The target is a DUF1450 domain-containing protein from Bacillaceae.

Target sequence: MRVAKFCKRNIEATEAGKVINILQRDYQGIVEPIVVGCFKRCLECRVTPFCRIQLTTIEAKNVNALVKKIIQTVNERP

Starting antibody Fv, numbered sequentially along each chain: VH: QVQLVQSGGGLVKPGGSLRLSCAASGFTFKDYGMSWIRQAPGKGLEWVSDIFQYGNETEYADFVKGRLTISRDNVKNSMYLHMNSLRVEDTAVYYCARSYGAEQVWGQGTLVTVSA VL: EIVMTQSPGTLSLSPGETATLSCRASQMVSSNHVAWYQQRRGQAPRLLIYGASRRATDTPDRFRGSGSGTDFILTISRLEPEDFAVYYCQYRFGSTRTFGQGTKLEIK

Backbone model:
């Protein structure tokens, strides 16, 4: 099972928190969202929803687009 | 120790109201989605409502029809089910649960009896 | 609406035997959204299996989930006294949360 790391500031500044709701609701056992404080430097300034899976930063314009990218990433790298 | 402690049940007449409470301890309550599930006496489990931690998103089973309202207070680490216009068929044990993830936590259940 | 139908309604067995519990969805569903719960008398439900076949935390390995499409099976090997309980399957995806009606596993 993969972990998607979400920045606390991004959750506060965007709708990234709603992505976490969807992952917990619909993708139990496939990807686990966790909240972290800081990704060191530039990622904290992003204005679109994003997360990291391993070393890959994934971002999108909105909630549904980010969910789609997360699931595509998890499926491509099982 | 992770636990959910419930209160607020009882006997009420049809058309009446109750508020069920679910107090969380031992985990960071504000970071979790929460659920209400009910079980009529001698019957199976039935999902009632969810409340998620981000955006104040809520979901309800169709049978609720606006009569039951879920809410949370992250300062008090508590979740509530506000029950109005109660019917005899709402008689059940109501469980609160942190029901998402591989590690679930359930409350002990609270009996609501709706009887004339 | 998706309906989850369990069979049998009641299953009477002795400790040491193997139980096979069935759950049928009214239409094709993803295995990722099927779960099994145990409820012992007088207790709250407990998650046993999620994603049709994945054991939850603290689920003994004698519990095994399987199936796909419309047909899902919970197998309990070498039944122990504490396994005699009611078992529910559940489909959960999007706005849908549907439990089956339950199978009571009782001691013969």
């Amino acid at each position: 099972m993969r972990v998607a790391k979400f920045c606390k500031r991004n959750i506060e500044a965007t709708e990234a928190g709603k992505v976490i709701n969807i992952l917990q609701r619909d993708y139990q056992g496939i990807v686990e969202p966790i909240v972290v404080g800081c990704f060191k430097r530039c990622l904290e300034c992003r204005v679109t929803p994003f997360c990291r899976i391993q070393l890959t930063t994934i971002e999108a314009k909105n909630v549904n687009a980010l969910v789609k990218k997360i699931i595509q990433t998890v499926n491509e790298r099982p | 120790q992770v636990q959910l402690v419930q209160s607020g049940g009882g006997l009420v007449k049809p058309g009446g109201s109750l508020r069920l409470s679910c107090a969380a301890s031992g985990f960071t309550f504000k970071d979790y989605g929460m659920s209400w599930i009910r079980q009529a006496p001698g019957k199976g489990l039935e999902w009632v409502s969810d409340i998620f931690q981000y955006g104040n998103e809520t979901e309800y089973a169709d049978f609720v029809k606006g009569r039951l309202t879920i809410s949370r207070d992250n300062v008090k680490n508590s979740m509530y089910l506000h029950m109005n216009s109660l019917r005899v068929e709402d008689t059940a044990v109501y469980y609160c649960a942190r029901s998402y993830g591989a590690e679930q936590v359930w409350g002990q259940g609270t009996l609501v009896t709706v009887s004339a | 609406e998706i309906v989850m139908t369990q069979s049998p309604g009641t299953l009477s067995l002795s400790p040491g035997e193997t139980a096979t519990l069935s759950c049928r969805a009214s239409q094709m569903v993803s295995s990722n959204h099927v779960a099994w719960y145990q409820q012992r008398r007088g207790q709250a439900p407990r998650l046993l299996i999620y994603g049709a076949s994945r054991r939850a935390t603290d689920t003994p390995d004698r519990f095994r989930g399987s199936g796909s499409g419309t047909d899902f099976i919970l197998t309990i090997s070498r039944l122990e006294p504490e396994d005699f309980a009611v078992y529910y399957c559940q489909y959960r995806f999007g706005s849908t949360r549907t439990f089956g009606q339950g199978t009571k596993l009782e001691i013969k």

All structures and binding effects here are computational predictions, not experimental measurements.

If we introduce VH Y100N and G101V with VL R92F and G94Y, should we expect a better binder? No, expect a large decline. In the starting design, our first incumbent, VH Tyr100 rests against the target's Gln24 and Arg25. VH Gly101 and VL Arg92 hydrogen-bond to target Gln28, and the VL Gly94 backbone to target Asp26. The candidate has no reliable pose, so its contacts cannot explain the loss.

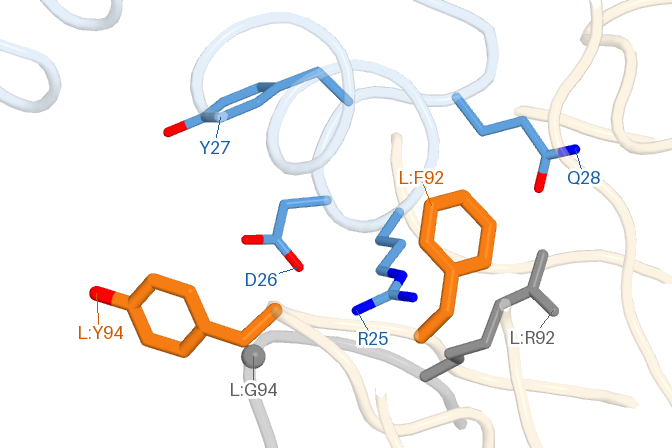
VL G94Y and R92F near target Arg25, Asp26 and Gln28, with old side chains gray, new ones orange and target residues blue. Only one of the repeated predictions is pictured each time, with dashes for its possible hydrogen bonds; a bond that most other predictions lack is treated as absent in the text.

Would VH Y54K with VL Y50L, F93H and R97I hurt binding? Yes, it is predicted to hurt badly, and no dependable pose emerges. VH Tyr54, in CDR-H2, normally covers the target's Ile11, Gly17, Ile20 and Asn21. Lysine plausibly suits that largely nonpolar patch poorly, though the candidate also gives up the VL rings touching target Gln28 and Asp26.

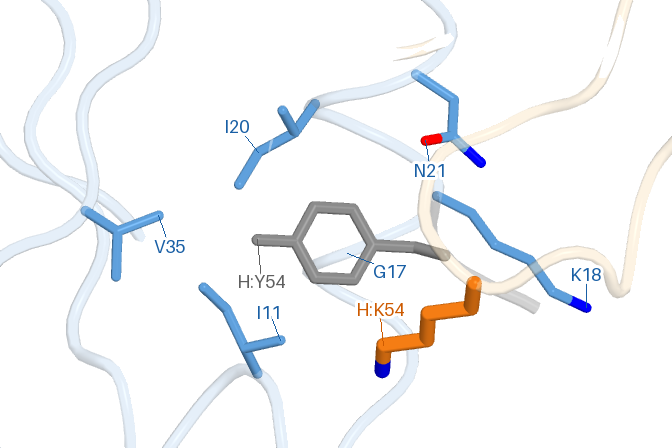
VH Y54K laid onto the incumbent's pose, near target Ile11, Gly17, Ile20 and Asn21.

How would VH F52M, Y54I and Q104D with VL S30D change engagement with the target? They weaken it in the model. VH Ile54 no longer reaches target Ile11, and VH Met52 keeps target Asn21 but lets go of Arg25, which also loses its salt bridge to VH Glu59. Neither new aspartate makes steady contact, so the lost CDR-H2 rings are the likelier cause.

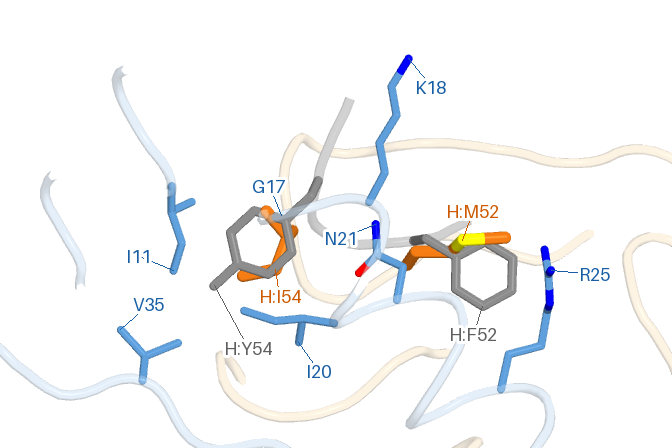
VH Y54I and F52M near target Ile11, Ile20, Asn21 and Arg25.

Are VH Y54T and E57W with VL R92T and G94Y a gain, a loss or neutral? A large predicted loss, with no trustworthy pose. Threonine offers much less surface than VH Tyr54, and tryptophan replaces the VH Glu57 carboxylate that hydrogen-bonds to target Asn21. Either could matter, as could the VL mutations.

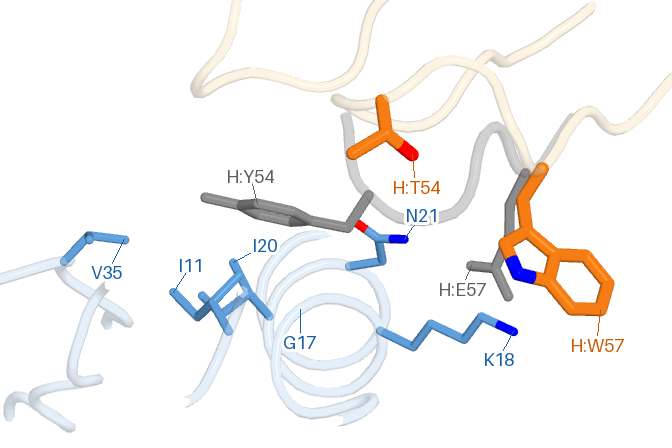
VH Y54T and E57W laid onto the incumbent's pose, near target Ile11, Lys18 and Asn21.

Are VH F52T and G101N with VL F93Y and G94W harmful or helpful to the complex? Very harmful, by prediction, and the pose is unresolved. VL Gly94 brings its backbone close to target Asp26, so a large ring there may crowd the contact. Removing the VH Phe52 ring from target Asn21 and Arg25 is another suspect.

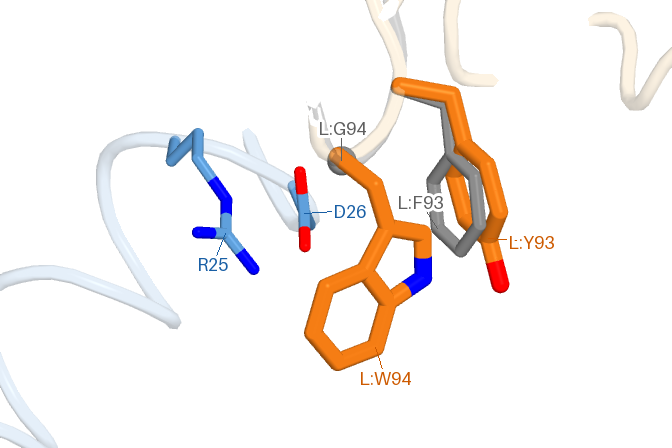
VL G94W and F93Y laid onto the incumbent's pose, near target Arg25 and Asp26.

Should we expect improvement from VH F52L, Q53R and G101N with VL F93R? No, expect a steep decline. VH Gln53 normally hydrogen-bonds to target Gln24, and arginine puts a longer, positive side chain in that spot, near target Arg25. With no credible pose, any blame is guesswork.

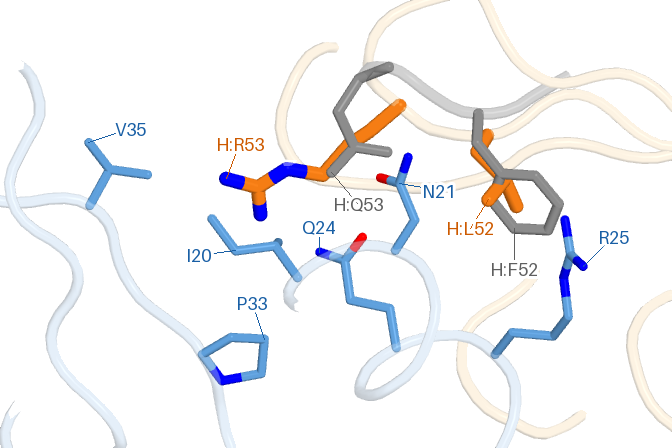
VH Q53R and F52L near target Asn21, Gln24 and Arg25.

Would VH F52M with VL R92K, F93I and G94D hurt binding? Yes, it is predicted to hurt, even though the original contacts at these positions survive. VL Asp94 places a negative charge beside target Asp26. Meanwhile, target Arg25 loses its salt bridge to VH Glu59 and ends up near VL Arg97. Repulsion between like charges is a reasonable explanation.

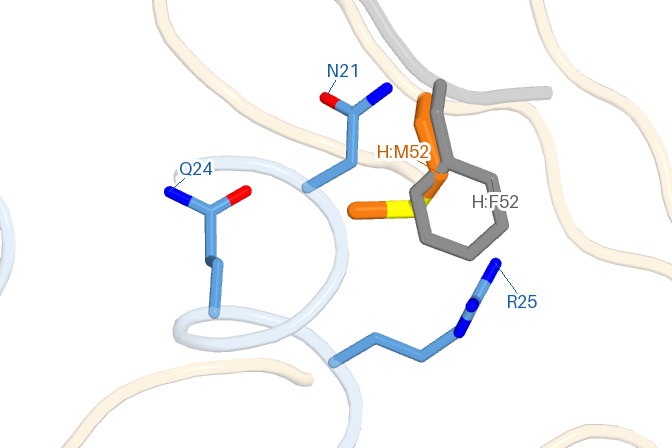
VH F52M near target Asn21, Gln24 and Arg25.

What would VH G33A, Y54F, G55Y and A102Q do to engagement? They strengthen it in the model, and this candidate becomes the incumbent. Where VH Gly55 made no steady contact, tyrosine lies against the target's Gly17 and Lys18 and hydrogen-bonds to the Thr14 backbone. VH Phe54 still covers the nonpolar patch, VH Gln102 reaches target Met1, and VH Ala33, like the glycine before it, only grazes target Gln24. The added surface probably helps, although no mutation is tested alone.

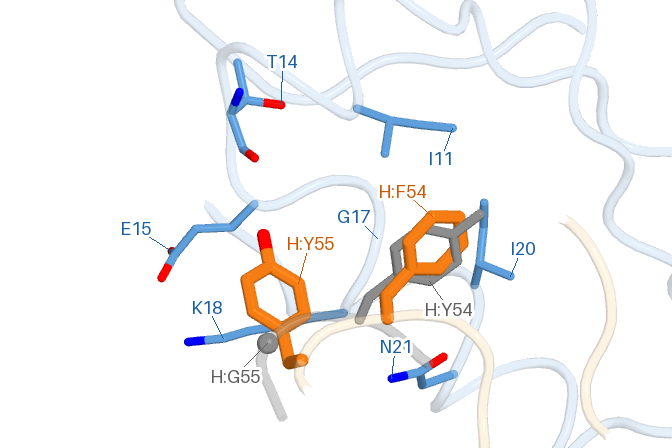
VH Y54F and G55Y near target Ile11, Thr14, Gly17, Lys18 and Ile20.

Do VH F52L, Y55E and S99T with VL R54K count as gain, loss or neutral? A predicted loss. VH Glu55 holds none of the tyrosine's contacts, despite the opposite charge on target Lys18. VH Leu52 loses target Gln24, and the pose shifts. A new backbone hydrogen bond between VH Thr99 and target Gln28 apparently cannot compensate.

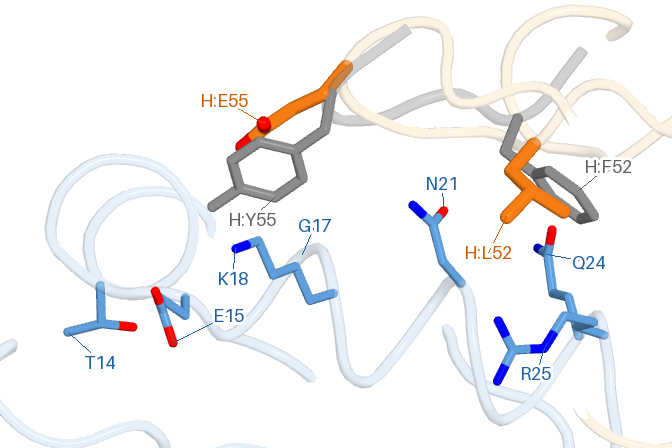
VH F52L and Y55E near target Thr14, Lys18, Asn21 and Gln24.

Are VH Y55T and G101Y with VL R54V and F93L harmful or helpful? They are predicted to be very harmful. VH Thr55 keeps target Lys18 but loses Thr14 and Gly17. It hydrogen-bonds to target Asn21, while VH Phe54 and Glu57 lose their bonds to that residue. This disruption may outweigh the closer contact VH Tyr101 makes with target Gln28.

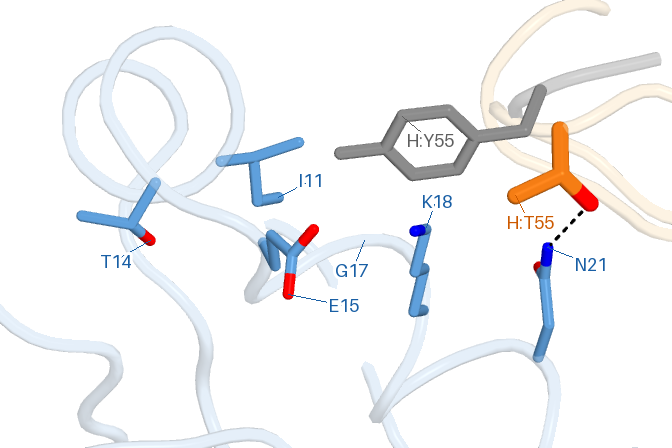
VH Y55T near target Thr14, Gly17, Lys18 and Asn21.

If we introduce VH D31L and G101H with VL H33F and Y50R, should binding improve? No, expect no meaningful change, so the incumbent stays. VH His101 gains a hydrogen bond to target Glu32, and VH Leu31 keeps the contact with target Val35. VL Phe33 trades a hydrogen bond to the target's Asp26 backbone for packing against Asp26, Tyr27 and Ile30, while VL Arg50 gives up target Met1 and Gly29. These changes seem to cancel.

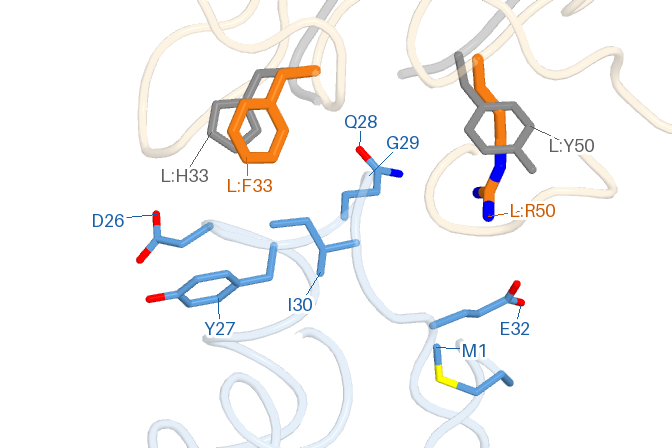
VL H33F and Y50R near target Met1, Asp26, Tyr27, Gly29 and Ile30.

Would VH Q53R, F54Y and G101N with VL F93R hurt binding? Yes, a decline is predicted. Restoring VH Tyr54 preserves that position's contacts, but VH Arg53 swaps the hydrogen bond to target Gln24 for a backbone bond to Asn21. VH Phe52 also loses target Gln24, and VH Asn101 only brushes the surface. A looser hold on Gln24 may contribute.

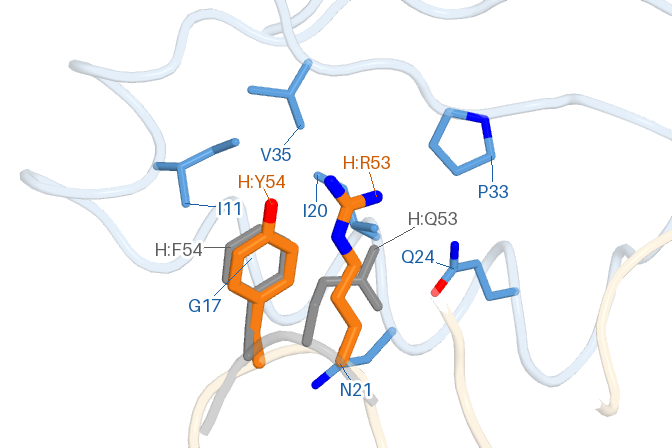
VH F54Y and Q53R near target Ile11, Ile20, Asn21 and Gln24.

How would VH S99V, Y100F and G101N with VL F93Y change engagement? They strengthen it in the model, giving a new incumbent. In CDR-H3, Val99 gains a backbone hydrogen bond to target Gln28, Phe100 keeps target Gln24 and Gln28, and Asn101 hydrogen-bonds to target Glu32, which glycine only grazed. VL Tyr93 stays against target Asp26, though VL His33 and Arg92 lose hydrogen bonds. Both G101N and F93Y appear in earlier losing candidates, so their value probably depends on the accompanying mutations.

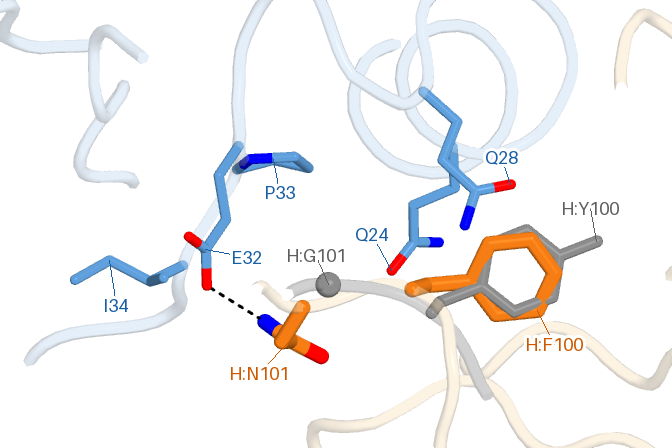
VH Y100F and G101N near target Gln24, Gln28 and Glu32.

Are VH D31N, F52M, F54L and F100S a gain, a loss or neutral? A large predicted loss. VH Leu54 no longer reaches target Ile11 or Val35, VH Asn31 also drops Val35, and VH Met52 and Ser100 both give up target Gln24. The pose shifts and VH Glu57 loses its salt bridge to target Arg25. The smaller side chains probably cannot cover what the rings did.

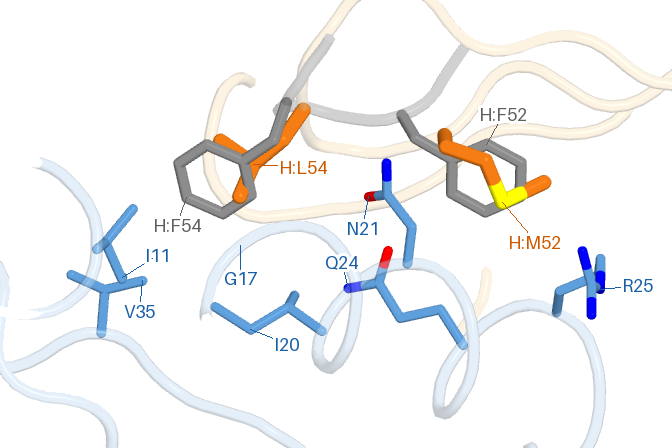
VH F54L and F52M near target Ile11, Ile20, Gln24 and Val35.

Are VH F52S and V99A with VL Y50N and R92K harmful or helpful? Very harmful, the prediction says. VH Ser52 retains only target Asn21, VH Ala99 loses the bond to target Gln28, and VL Lys92 merely skims that residue. VL Asn50 lets go of target Met1. The pose moves, plausibly because support thins on both chains at once.

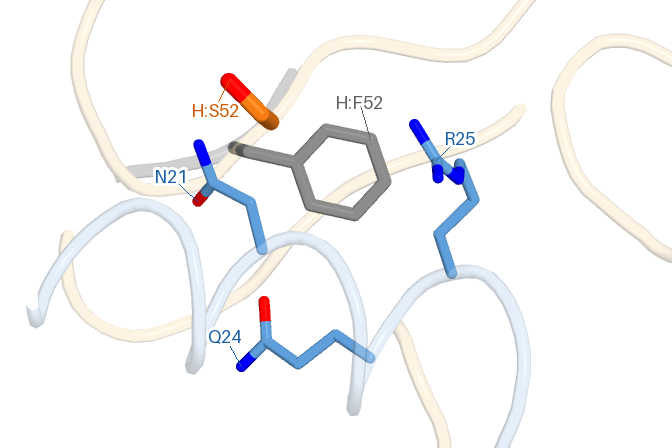
VH F52S near target Asn21, Gln24 and Arg25.

The best design carries VH G33A, Y54F, G55Y, S99V, Y100F, G101N and A102Q, plus VL F93Y. It is predicted to bind far better than the start, with moderate confidence in its interface.

Final sequence: VH: QVQLVQSGGGLVKPGGSLRLSCAASGFTFKDYAMSWIRQAPGKGLEWVSDIFQFYNETEYADFVKGRLTISRDNVKNSMYLHMNSLRVEDTAVYYCARVFNQEQVWGQGTLVTVSA VL: EIVMTQSPGTLSLSPGETATLSCRASQMVSSNHVAWYQQRRGQAPRLLIYGASRRATDTPDRFRGSGSGTDFILTISRLEPEDFAVYYCQYRYGSTRTFGQGTKLEIK

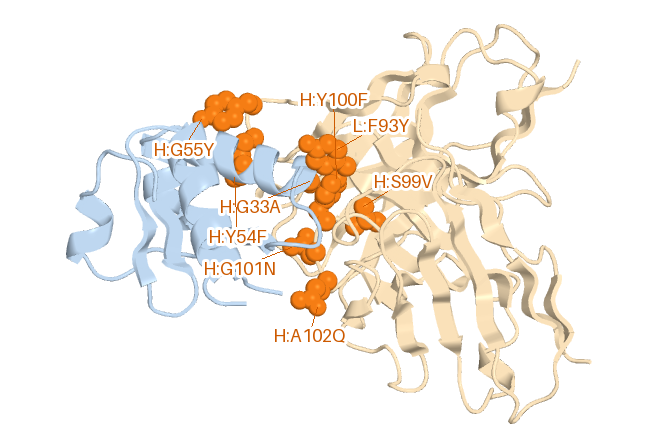
The final complex, with the target pale blue, the binder pale orange and side chains that differ from the start as orange spheres.

What does this target want? The predictions favor aromatic cover along its helix: VH Phe52 against Asn21, Gln24 and Arg25, VH Phe54 over Ile11, Gly17 and Ile20, VH Tyr55 against Gly17 and Lys18, and VH Phe100 against Gln24 and Gln28. Around those rings they favor matched polar partners: VH Gln53 for target Gln24, VH Glu57 and Glu59 for target Arg25, the VH Val99 backbone for target Gln28, and a hydrogen-bond donor at VH 101 for target Glu32. On VL, they favor keeping Tyr50 by target Met1, Arg92 by target Gln28, and a ring at 93 and glycine at 94 by target Asp26.

They disfavor removing the VH rings, putting arginine at VH 53, and adding bulk or negative charge at VL 94. Every candidate changes several residues together, so these preferences are inferences from recurring patterns.